Mutating a minibinder against a finger millet helical protein

The target is a bifunctional inhibitor/plant lipid transfer protein/seed storage helical domain-containing protein from Eleusine coracana subsp. coracana, possibly a single domain of it: MVMTMSTCAGERRCIDNVSDTGLYCMNSLMHPDNPKVLPSKRCCDAVQQIDIPCLCSRVDEHYEQGVSMEKLEYVMLICNKPLKPGSKCGIYTVPPIRMGQQEEDC

The starting binder is an 89-residue minibinder: MSKIEKEFEEVIEQILELVDEEEYALLAEELGGNLSKNDVKKFVKFQLQFFKDSLEREESEESKEEVVEALRRFKKRLKKLLKKAKKKQ

A model of the two together, with the target as the first chain:
């Protein structure tokens, strides 16, 4: 099993992917108190390049000050790359699915 | 200050020279209809801090160099967006 080469390549792409997502999705990620904004095509193109474990490794207290995690969840969902409900993404815990109590998913 | 850290700071300064008040406004128009130039300015500074934190996390010179290269690519993307925005004027 060759494991060491993947780590180096993944680290480099991780920083680029996070920065590109920030750049192109900025309009959809800022201002947690404002309504959600649909991500642009360029935003979703950047999202498609994300490795979710890589992104989550960079979610710390500083990241949460610039990016609304609720809006990030929304953007990822709209771009067809959802964060797994109930999972931990860095210091952030993705909410579990709660709508099943009042809404029928079937 | 190490050679890599000096290179990092040089790229930061190049980015800050690249993007002034007019350029922030152009980026706001290019990146989304509801962004102000101050929103873009704040977020660019946030992104630069992300790169700074990434550099500080790395232990080896090789991994620090990868952060500097990622910052150079970010600068290149800003230049490309500004070129596109200026063509629309």
């Amino acid at each position: 099993m060759v494991m060491t080469m993947s780590t180096c390549a993944g680290e480099r792409r991780c920083i680029d992917n996070v920065s590109d997502t920030g750049l192109y999705c900025m309009n959809s990620l800022m201002h947690p108190d404002n309504p959600k904004v649909l991500p642009s095509k360029r935003c979703c193109d950047a999202v498609q390049q994300i490795d979710i474990p890589c992104l989550c490794s960079r979610v710390d207290e500083h990241y949460e000050q610039g990016v609304s995690m609720e809006k990030l969840e929304y953007v990822m969902l709209i771009c067809n790359k959802p964060l797994k409900p109930g999972s931990k993404c860095g210091i952030y815990t993705v909410p579990p699915i709660r709508m099943g109590q009042q809404e029928e998913d079937c | 200050m190490s050679k890599i850290e000096k290179e990092f700071e040089e790229v930061i300064e190049q980015i800050l020279e690249l993007v002034d008040e007019e350029e922030y406004a152009l980026l706001a128009e290019e990146l989304g209809g509801n962004l102000s130039k101050n929103d873009v300015k704040k977020f660019v500074k946030f992104q630069l801090q992300f790169f700074k934190d990434s550099l500080e996390r790395e232990e080896s010179e090789e991994s620090k160099e990868e952060v500097v290269e990622a910052l150079r690519r970010f600068k290149k993307r800003l230049k490309k967006l500004l070129k596109k925005a200026k063509k629309k004027q």

The site is mostly helical. Target Ile15, Val18, Gly22, Leu23, Tyr24, Met26, Met30, Tyr63 and Val67 form a largely nonpolar surface, bordered by Arg12, Asp16, Asp20, Arg42 and Arg58. The binder covers it mainly with helices 3 and 4. All structures and binding effects here are computed, not measured, and may be mistaken. Each trial mutates the incumbent, the best design so far, and is compared with it.

Trial 1. Glu58Arg changes a binder loop residue with no steady target contact, and Glu66Met a helix 4 residue that grazes target Cys8 and Arg12. The modelled interaction gets weaker, so the starting design stays. Binder Arg58 forms a salt bridge with target Glu11, and Met66 rests against target Arg12. These added contacts do not explain the decline.

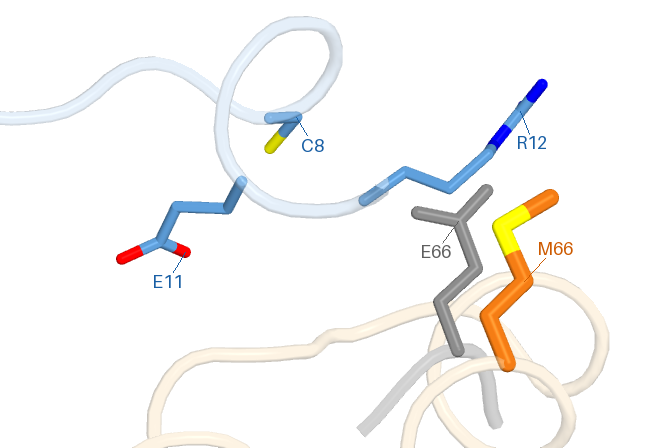
Glu66Met near target Cys8, Glu11 and Arg12, with the old side chain gray, the new one orange and target residues blue. Throughout, dashed lines are the polar contacts of just the one model drawn; the discussion ignores those that don't recur across predictions.

Trial 2. Leu35Val shortens a loop residue lying on target Met26 and Asn27, while Leu81Asp replaces helix 4's contact with target Leu23 and Tyr24. The pair weakens the modelled interaction and is dropped. Val35 keeps both partners. Asp81 hydrogen-bonds to Tyr24 and pairs with target Arg42, but it leaves Leu23, as does binder Phe74. The polar gains may not repay the cost of placing a carboxylate beside nonpolar surface.

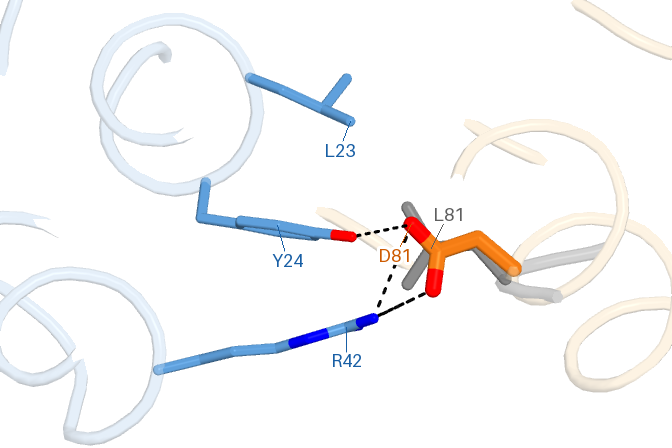
Leu81Asp with target Leu23, Tyr24 and Arg42.

Trial 3. Asn34Ser alters a loop residue that brushes target Asn27. Phe43Met replaces a helix 3 ring seated on target Gly22, Met26, Met30 and Val67. The modelled interaction is essentially unchanged, and the incumbent stays. Ser34 remains peripheral, and Met43 holds all the ring's partners except Val67. A long, flexible, nonpolar chain can apparently fill much of the same space.

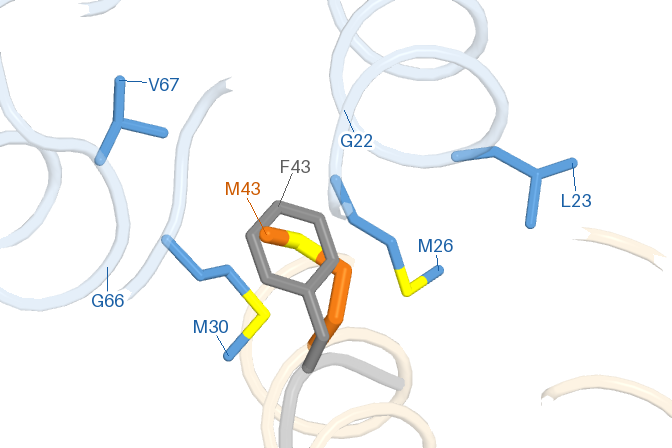
Phe43Met among target Gly22, Leu23, Met26, Met30, Gly66 and Val67.

Trial 4. Two helix 3 aspartates change: Asp39Trp where the binder lies against target Met30, and Asp53Glu where it skims target His62. The modelled interaction gets much weaker, and neither is kept. Trp39 still touches Met30, Glu53 comes close to the like-charged target Asp60, and binder Phe43 trades target Val67 for Leu23. Repulsion, crowding by the indole, or both could be responsible.

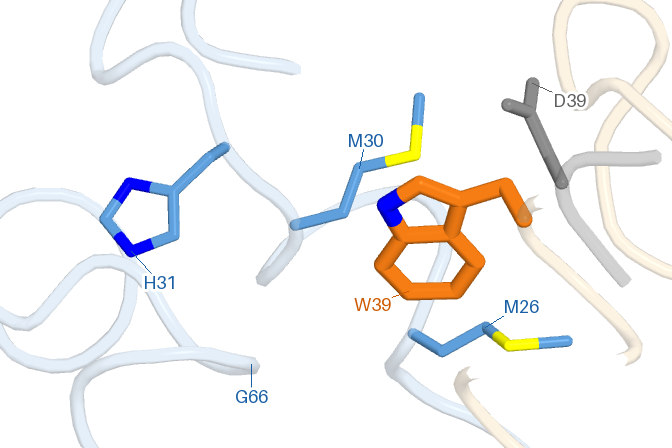
Asp39Trp with target Met26, Met30, His31 and Gly66.

Trial 5. Phe43Tyr adds a hydroxyl to the ring on target Gly22, Met26, Met30 and Val67, and Glu58Met changes the loop residue that has no regular partner. The result is a weaker modelled interaction, and the incumbent holds. Met58 reaches target Glu11. Tyr43 hydrogen-bonds to the backbone of target Leu23 but leaves Met30 and Val67, while binder Val40, Phe74 and Arg77 also lose packing. Satisfying the hydroxyl may pull the ring out of its seat.

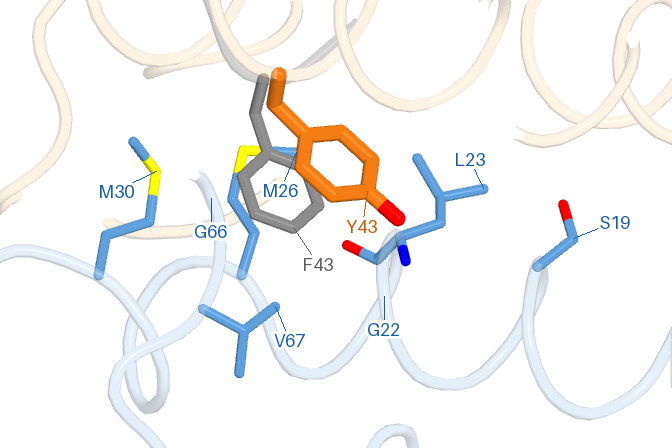
Phe43Tyr with target Ser19, Gly22, Leu23, Met26, Met30, Gly66 and Val67.

Trial 6. Phe43Val shrinks the same ring. Arg57Tyr removes a helix 3 charge that pairs with target Asp60 but also sits near target Arg58. The modelled interaction weakens, and both are discarded. Val43 touches only target Leu23 and Met26, and Tyr57 finds no lasting partner. Valine is probably too short to span the patch, though the lost salt bridge may matter too.

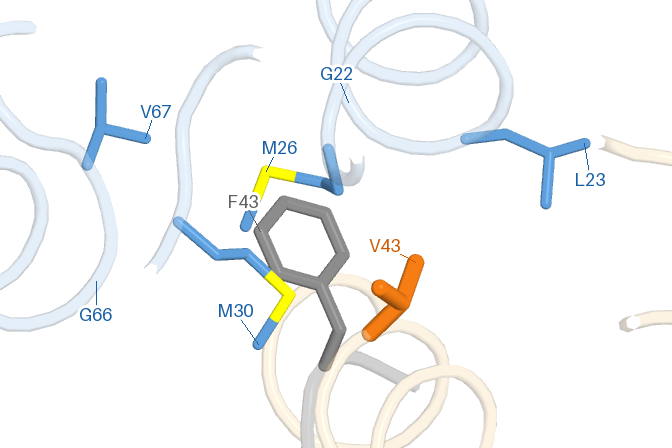
Phe43Val among target Gly22, Leu23, Met26, Met30, Gly66 and Val67.

Trial 7. Lys42Phe changes a helix 3 residue with no consistent target contact. Arg77Lys changes a helix 4 residue that lies on target Asp20 and Tyr24 and forms a salt bridge with Asp20. The modelled interaction gets stronger, and this design becomes the incumbent. Phe42 settles on target Met30. Lys77 keeps the salt bridge but lets go of Tyr24, and binder Val40 leaves target Met26. An aromatic ring against methionine is a plausible source of the gain, although neither mutation is tested alone.

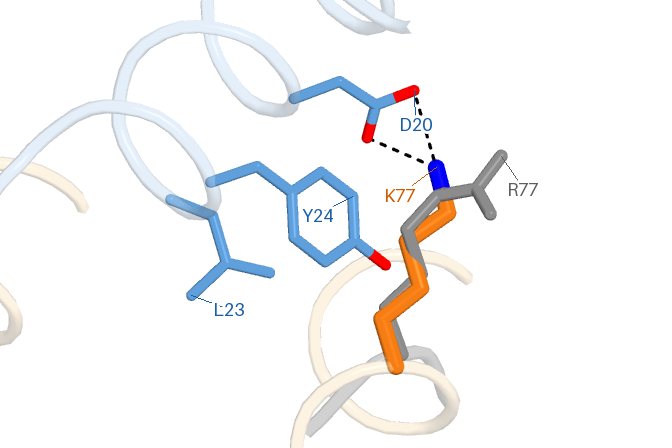
Arg77Lys with target Asp20, Leu23 and Tyr24.

Trial 8. Phe42His replaces the ring on target Met30, and Lys77Phe replaces the partner of target Asp20. The modelled interaction is far weaker, so Phe42 and Lys77 stay. The binder shifts on the target: His42 only grazes target Gln65 and Gly66, and Phe77 lies on target Leu23 and Met26. Binder Glu30 also loses a salt bridge to target Arg42. Giving up nonpolar cover and a charge pair together may unseat the binder.

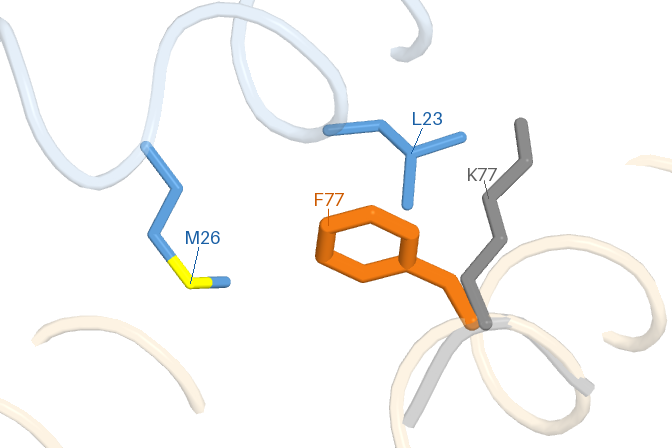
Lys77Phe with target Leu23 and Met26, the old binder laid onto the new pose.

Trial 9. Gln47Leu replaces a helix 3 amide that, in the incumbent, hydrogen-bonds to the backbone of target Ser19. Glu66Met again changes the residue brushing target Arg12. Together they make the modelled interaction stronger, and both are carried forward. Leu47 sits on target Gly22 and Leu23, and Met66 on Arg12. Binder Val40 regains target Met26, and Phe43 adds target Gly66. Glycine leaves an open spot on the target helix that leucine seems well suited to cover. Met66 also appeared in the weaker design of trial 1, so Leu47 is the likelier contributor, but the different backgrounds leave this unproven.

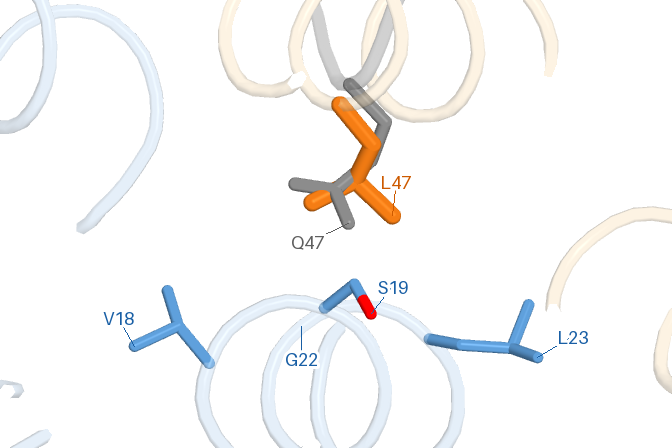
Gln47Leu with target Val18, Ser19, Gly22 and Leu23.

Trial 10. Leu35Thr changes the loop residue on target Met26 and Asn27, and Ala70Arg enlarges a helix 4 residue on target Ile15. The modelled interaction holds about level, and neither is adopted. Thr35 barely reaches Asn27. Arg70 keeps Ile15 and forms a salt bridge with target Asp16, but approaches the positive target Arg12, and binder Lys77 loses its bridge to target Asp20. Gains and losses appear to cancel.

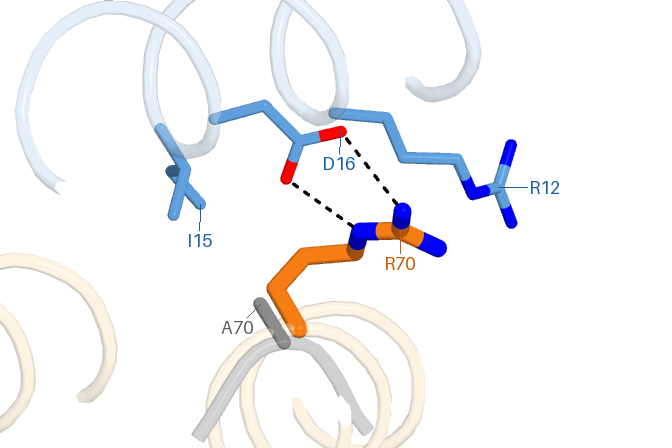
Ala70Arg with target Arg12, Ile15 and Asp16.

Trial 11. Phe42Val replaces the ring on target Met30, and Phe46Ile the helix 3 ring on target His62, Tyr63, Gly66 and Val67. The modelled interaction weakens sharply, and the incumbent remains. Val42 has no steady contact, and Ile46 retains only Tyr63. The smaller, branched side chains seem to lack the reach and flat face of phenylalanine, so being nonpolar is probably not enough.

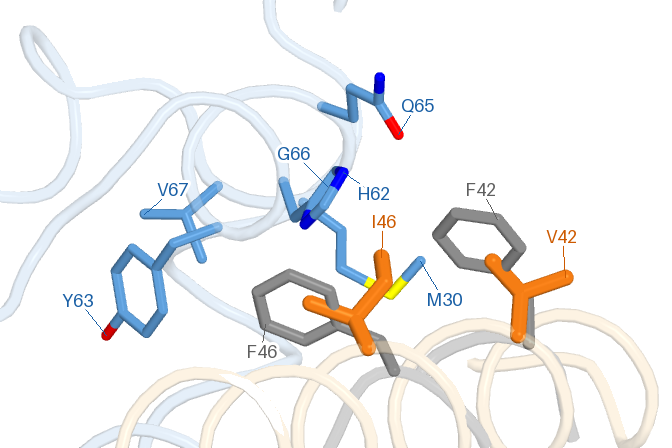
Phe46Ile and Phe42Val with target Met30, His62, Tyr63, Gln65, Gly66 and Val67.

Trial 12. In helix 4, Leu78Ile changes a residue just touching target Leu23, and Lys84Glu reverses a positive charge near target Arg42. There is no appreciable change in the modelled interaction, and the incumbent is retained. Ile78 stays marginal, while Glu84 turns the like-charge approach into a salt bridge. A charge pair at the edge may be too exposed to water to add much.

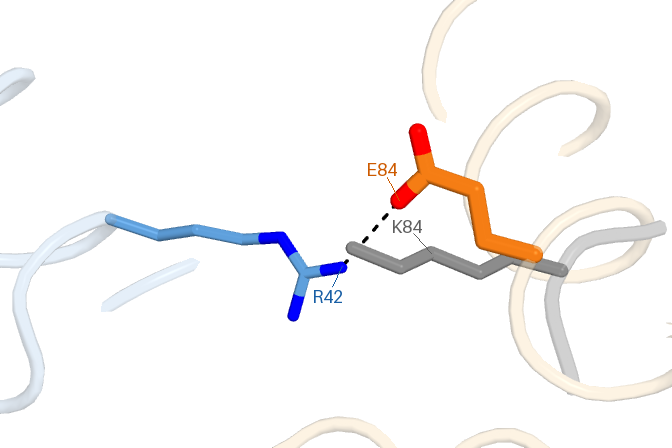
Lys84Glu beside target Arg42.

Trial 13. Leu31Ser replaces a helix 2 residue resting on target Tyr24 and Met26. Ser54Glu replaces a helix 3 residue that touches target Ile15 and hydrogen-bonds to target Arg58. A much weaker modelled interaction follows, and both are dropped. Residue 31 now meets only target Asn27, with a backbone hydrogen bond. Glu54 pairs with Arg58 but nears the negative target Glu11. Lost nonpolar cover and the new repulsion are both plausible causes.

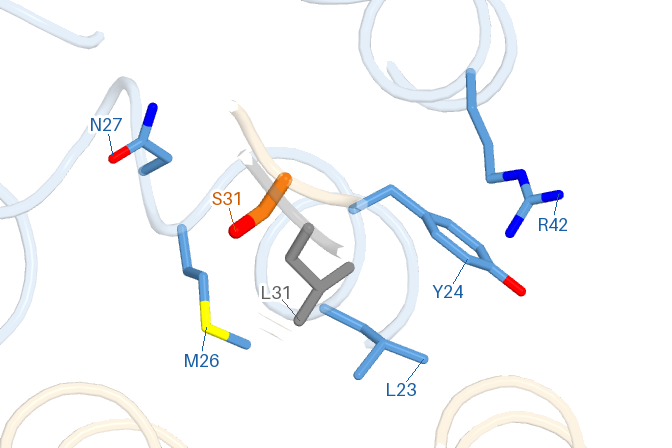
Leu31Ser with target Leu23, Tyr24, Met26, Asn27 and Arg42.

Trial 14. Leu31Glu puts a charge in place of the leucine on target Tyr24 and Met26, and Lys77Trp replaces the lysine paired with target Asp20. The modelled interaction becomes far weaker, leaving the incumbent in place. Glu31 makes only glancing contacts, Trp77 lies on target Leu23 and Tyr24 instead of Asp20, and binder Glu30 loses its bonds to target Arg42. As in trial 8, a nonpolar contact and a charge pair go together, and a new ring seems not to compensate.

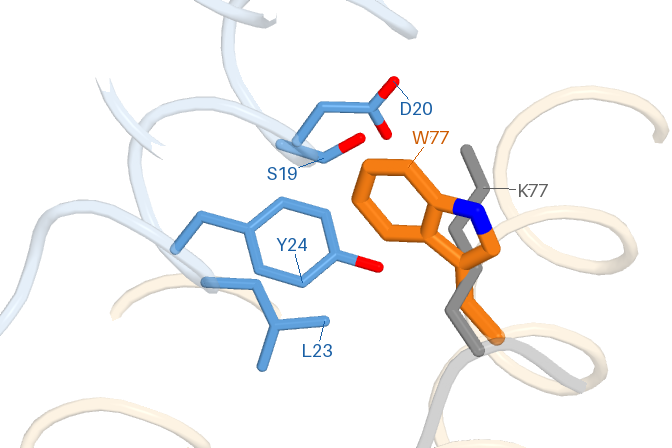
Lys77Trp with target Ser19, Asp20, Leu23 and Tyr24.

Trial 15. Gly32Asp changes a loop residue that skims target Asn27, and Leu35Phe enlarges the nearby one on target Met26 and Asn27. The modelled interaction gets weaker, and neither is kept. Both positions have the same partners as before, so the contacts offer no explanation. The loop may need backbone angles that glycine adopts more easily.

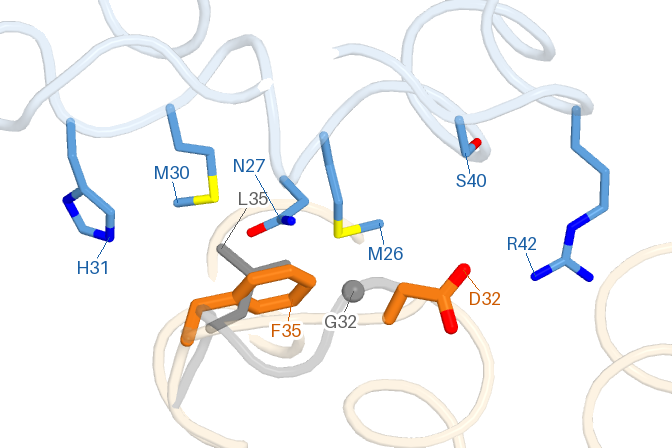
Leu35Phe and Gly32Asp with target Met26, Asn27, Met30, His31, Ser40 and Arg42.

Trial 16. Phe43Ile replaces the ring spanning target Gly22, Met26, Met30, Gly66 and Val67, and Lys77His replaces the partner of target Asp20. This gives a weaker modelled interaction, and the incumbent stands. Ile43 keeps only the methionines. His77 hydrogen-bonds to target Tyr24 but leaves Asp20, and binder Glu30 again parts from target Arg42. Shorter reach at 43 and the lost charge at 77 may both contribute.

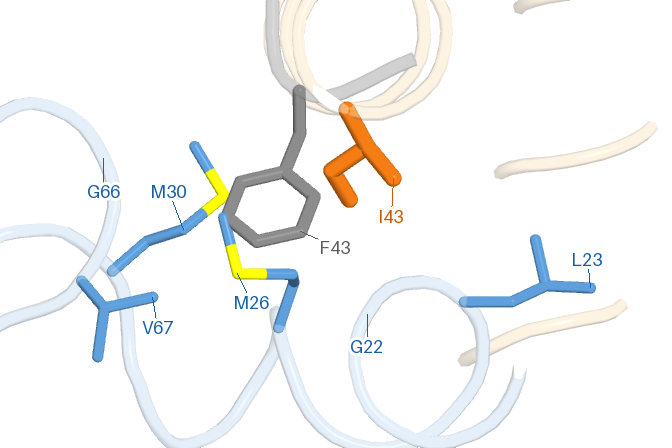
Phe43Ile among target Gly22, Leu23, Met26, Met30, Gly66 and Val67.

The best design overall comes from trial 9 and carries Lys42Phe, Gln47Leu, Glu66Met and Arg77Lys. Its interface is predicted with confidence, and its modelled interaction is much stronger than that of the start: MSKIEKEFEEVIEQILELVDEEEYALLAEELGGNLSKNDVKFFVKFLLQFFKDSLEREESEESKEMVVEALRRFKKKLKKLLKKAKKKQ

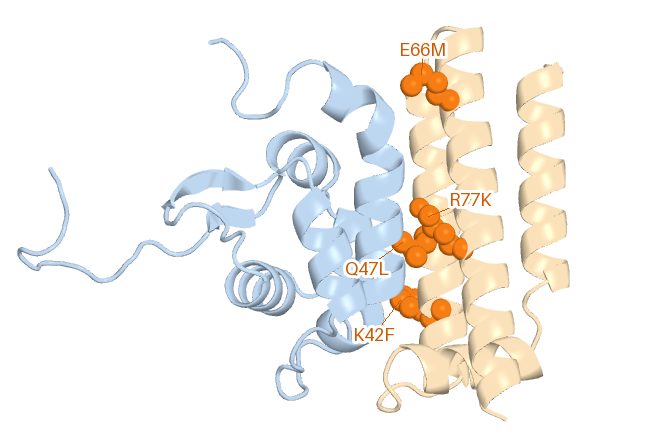
The whole final complex, target pale blue and binder pale orange, with side chains that differ from the start shown as orange spheres.

For this target, the predictions favor broad nonpolar cover from binder helix 3, though paired mutations make each position's share an inference. They favor phenylalanine at 42 on target Met30, at 43 across target Gly22, Met26, Met30 and Val67, and at 46 on target His62 through Val67. Methionine appears tolerable at 43. Leucine suits 47 over target Gly22 and Leu23, and 31 and 81 beside target Tyr24. Binder Phe50, Phe51 and Phe74 cover target Ile15, Val18 and Leu23 but were never varied.

Along the polar border, the predictions favor a positive side chain at binder 77 facing target Asp20. The best design also pairs binder Arg73 with target Asp16 and binder Glu30 with target Arg42, while added salt bridges brought no net predicted gain. The changes to avoid are short branched residues in place of the helix 3 rings, tyrosine at 43, polar residues at 31 or 81, rings at 77, and acidic side chains reaching toward target Glu11 or Asp60.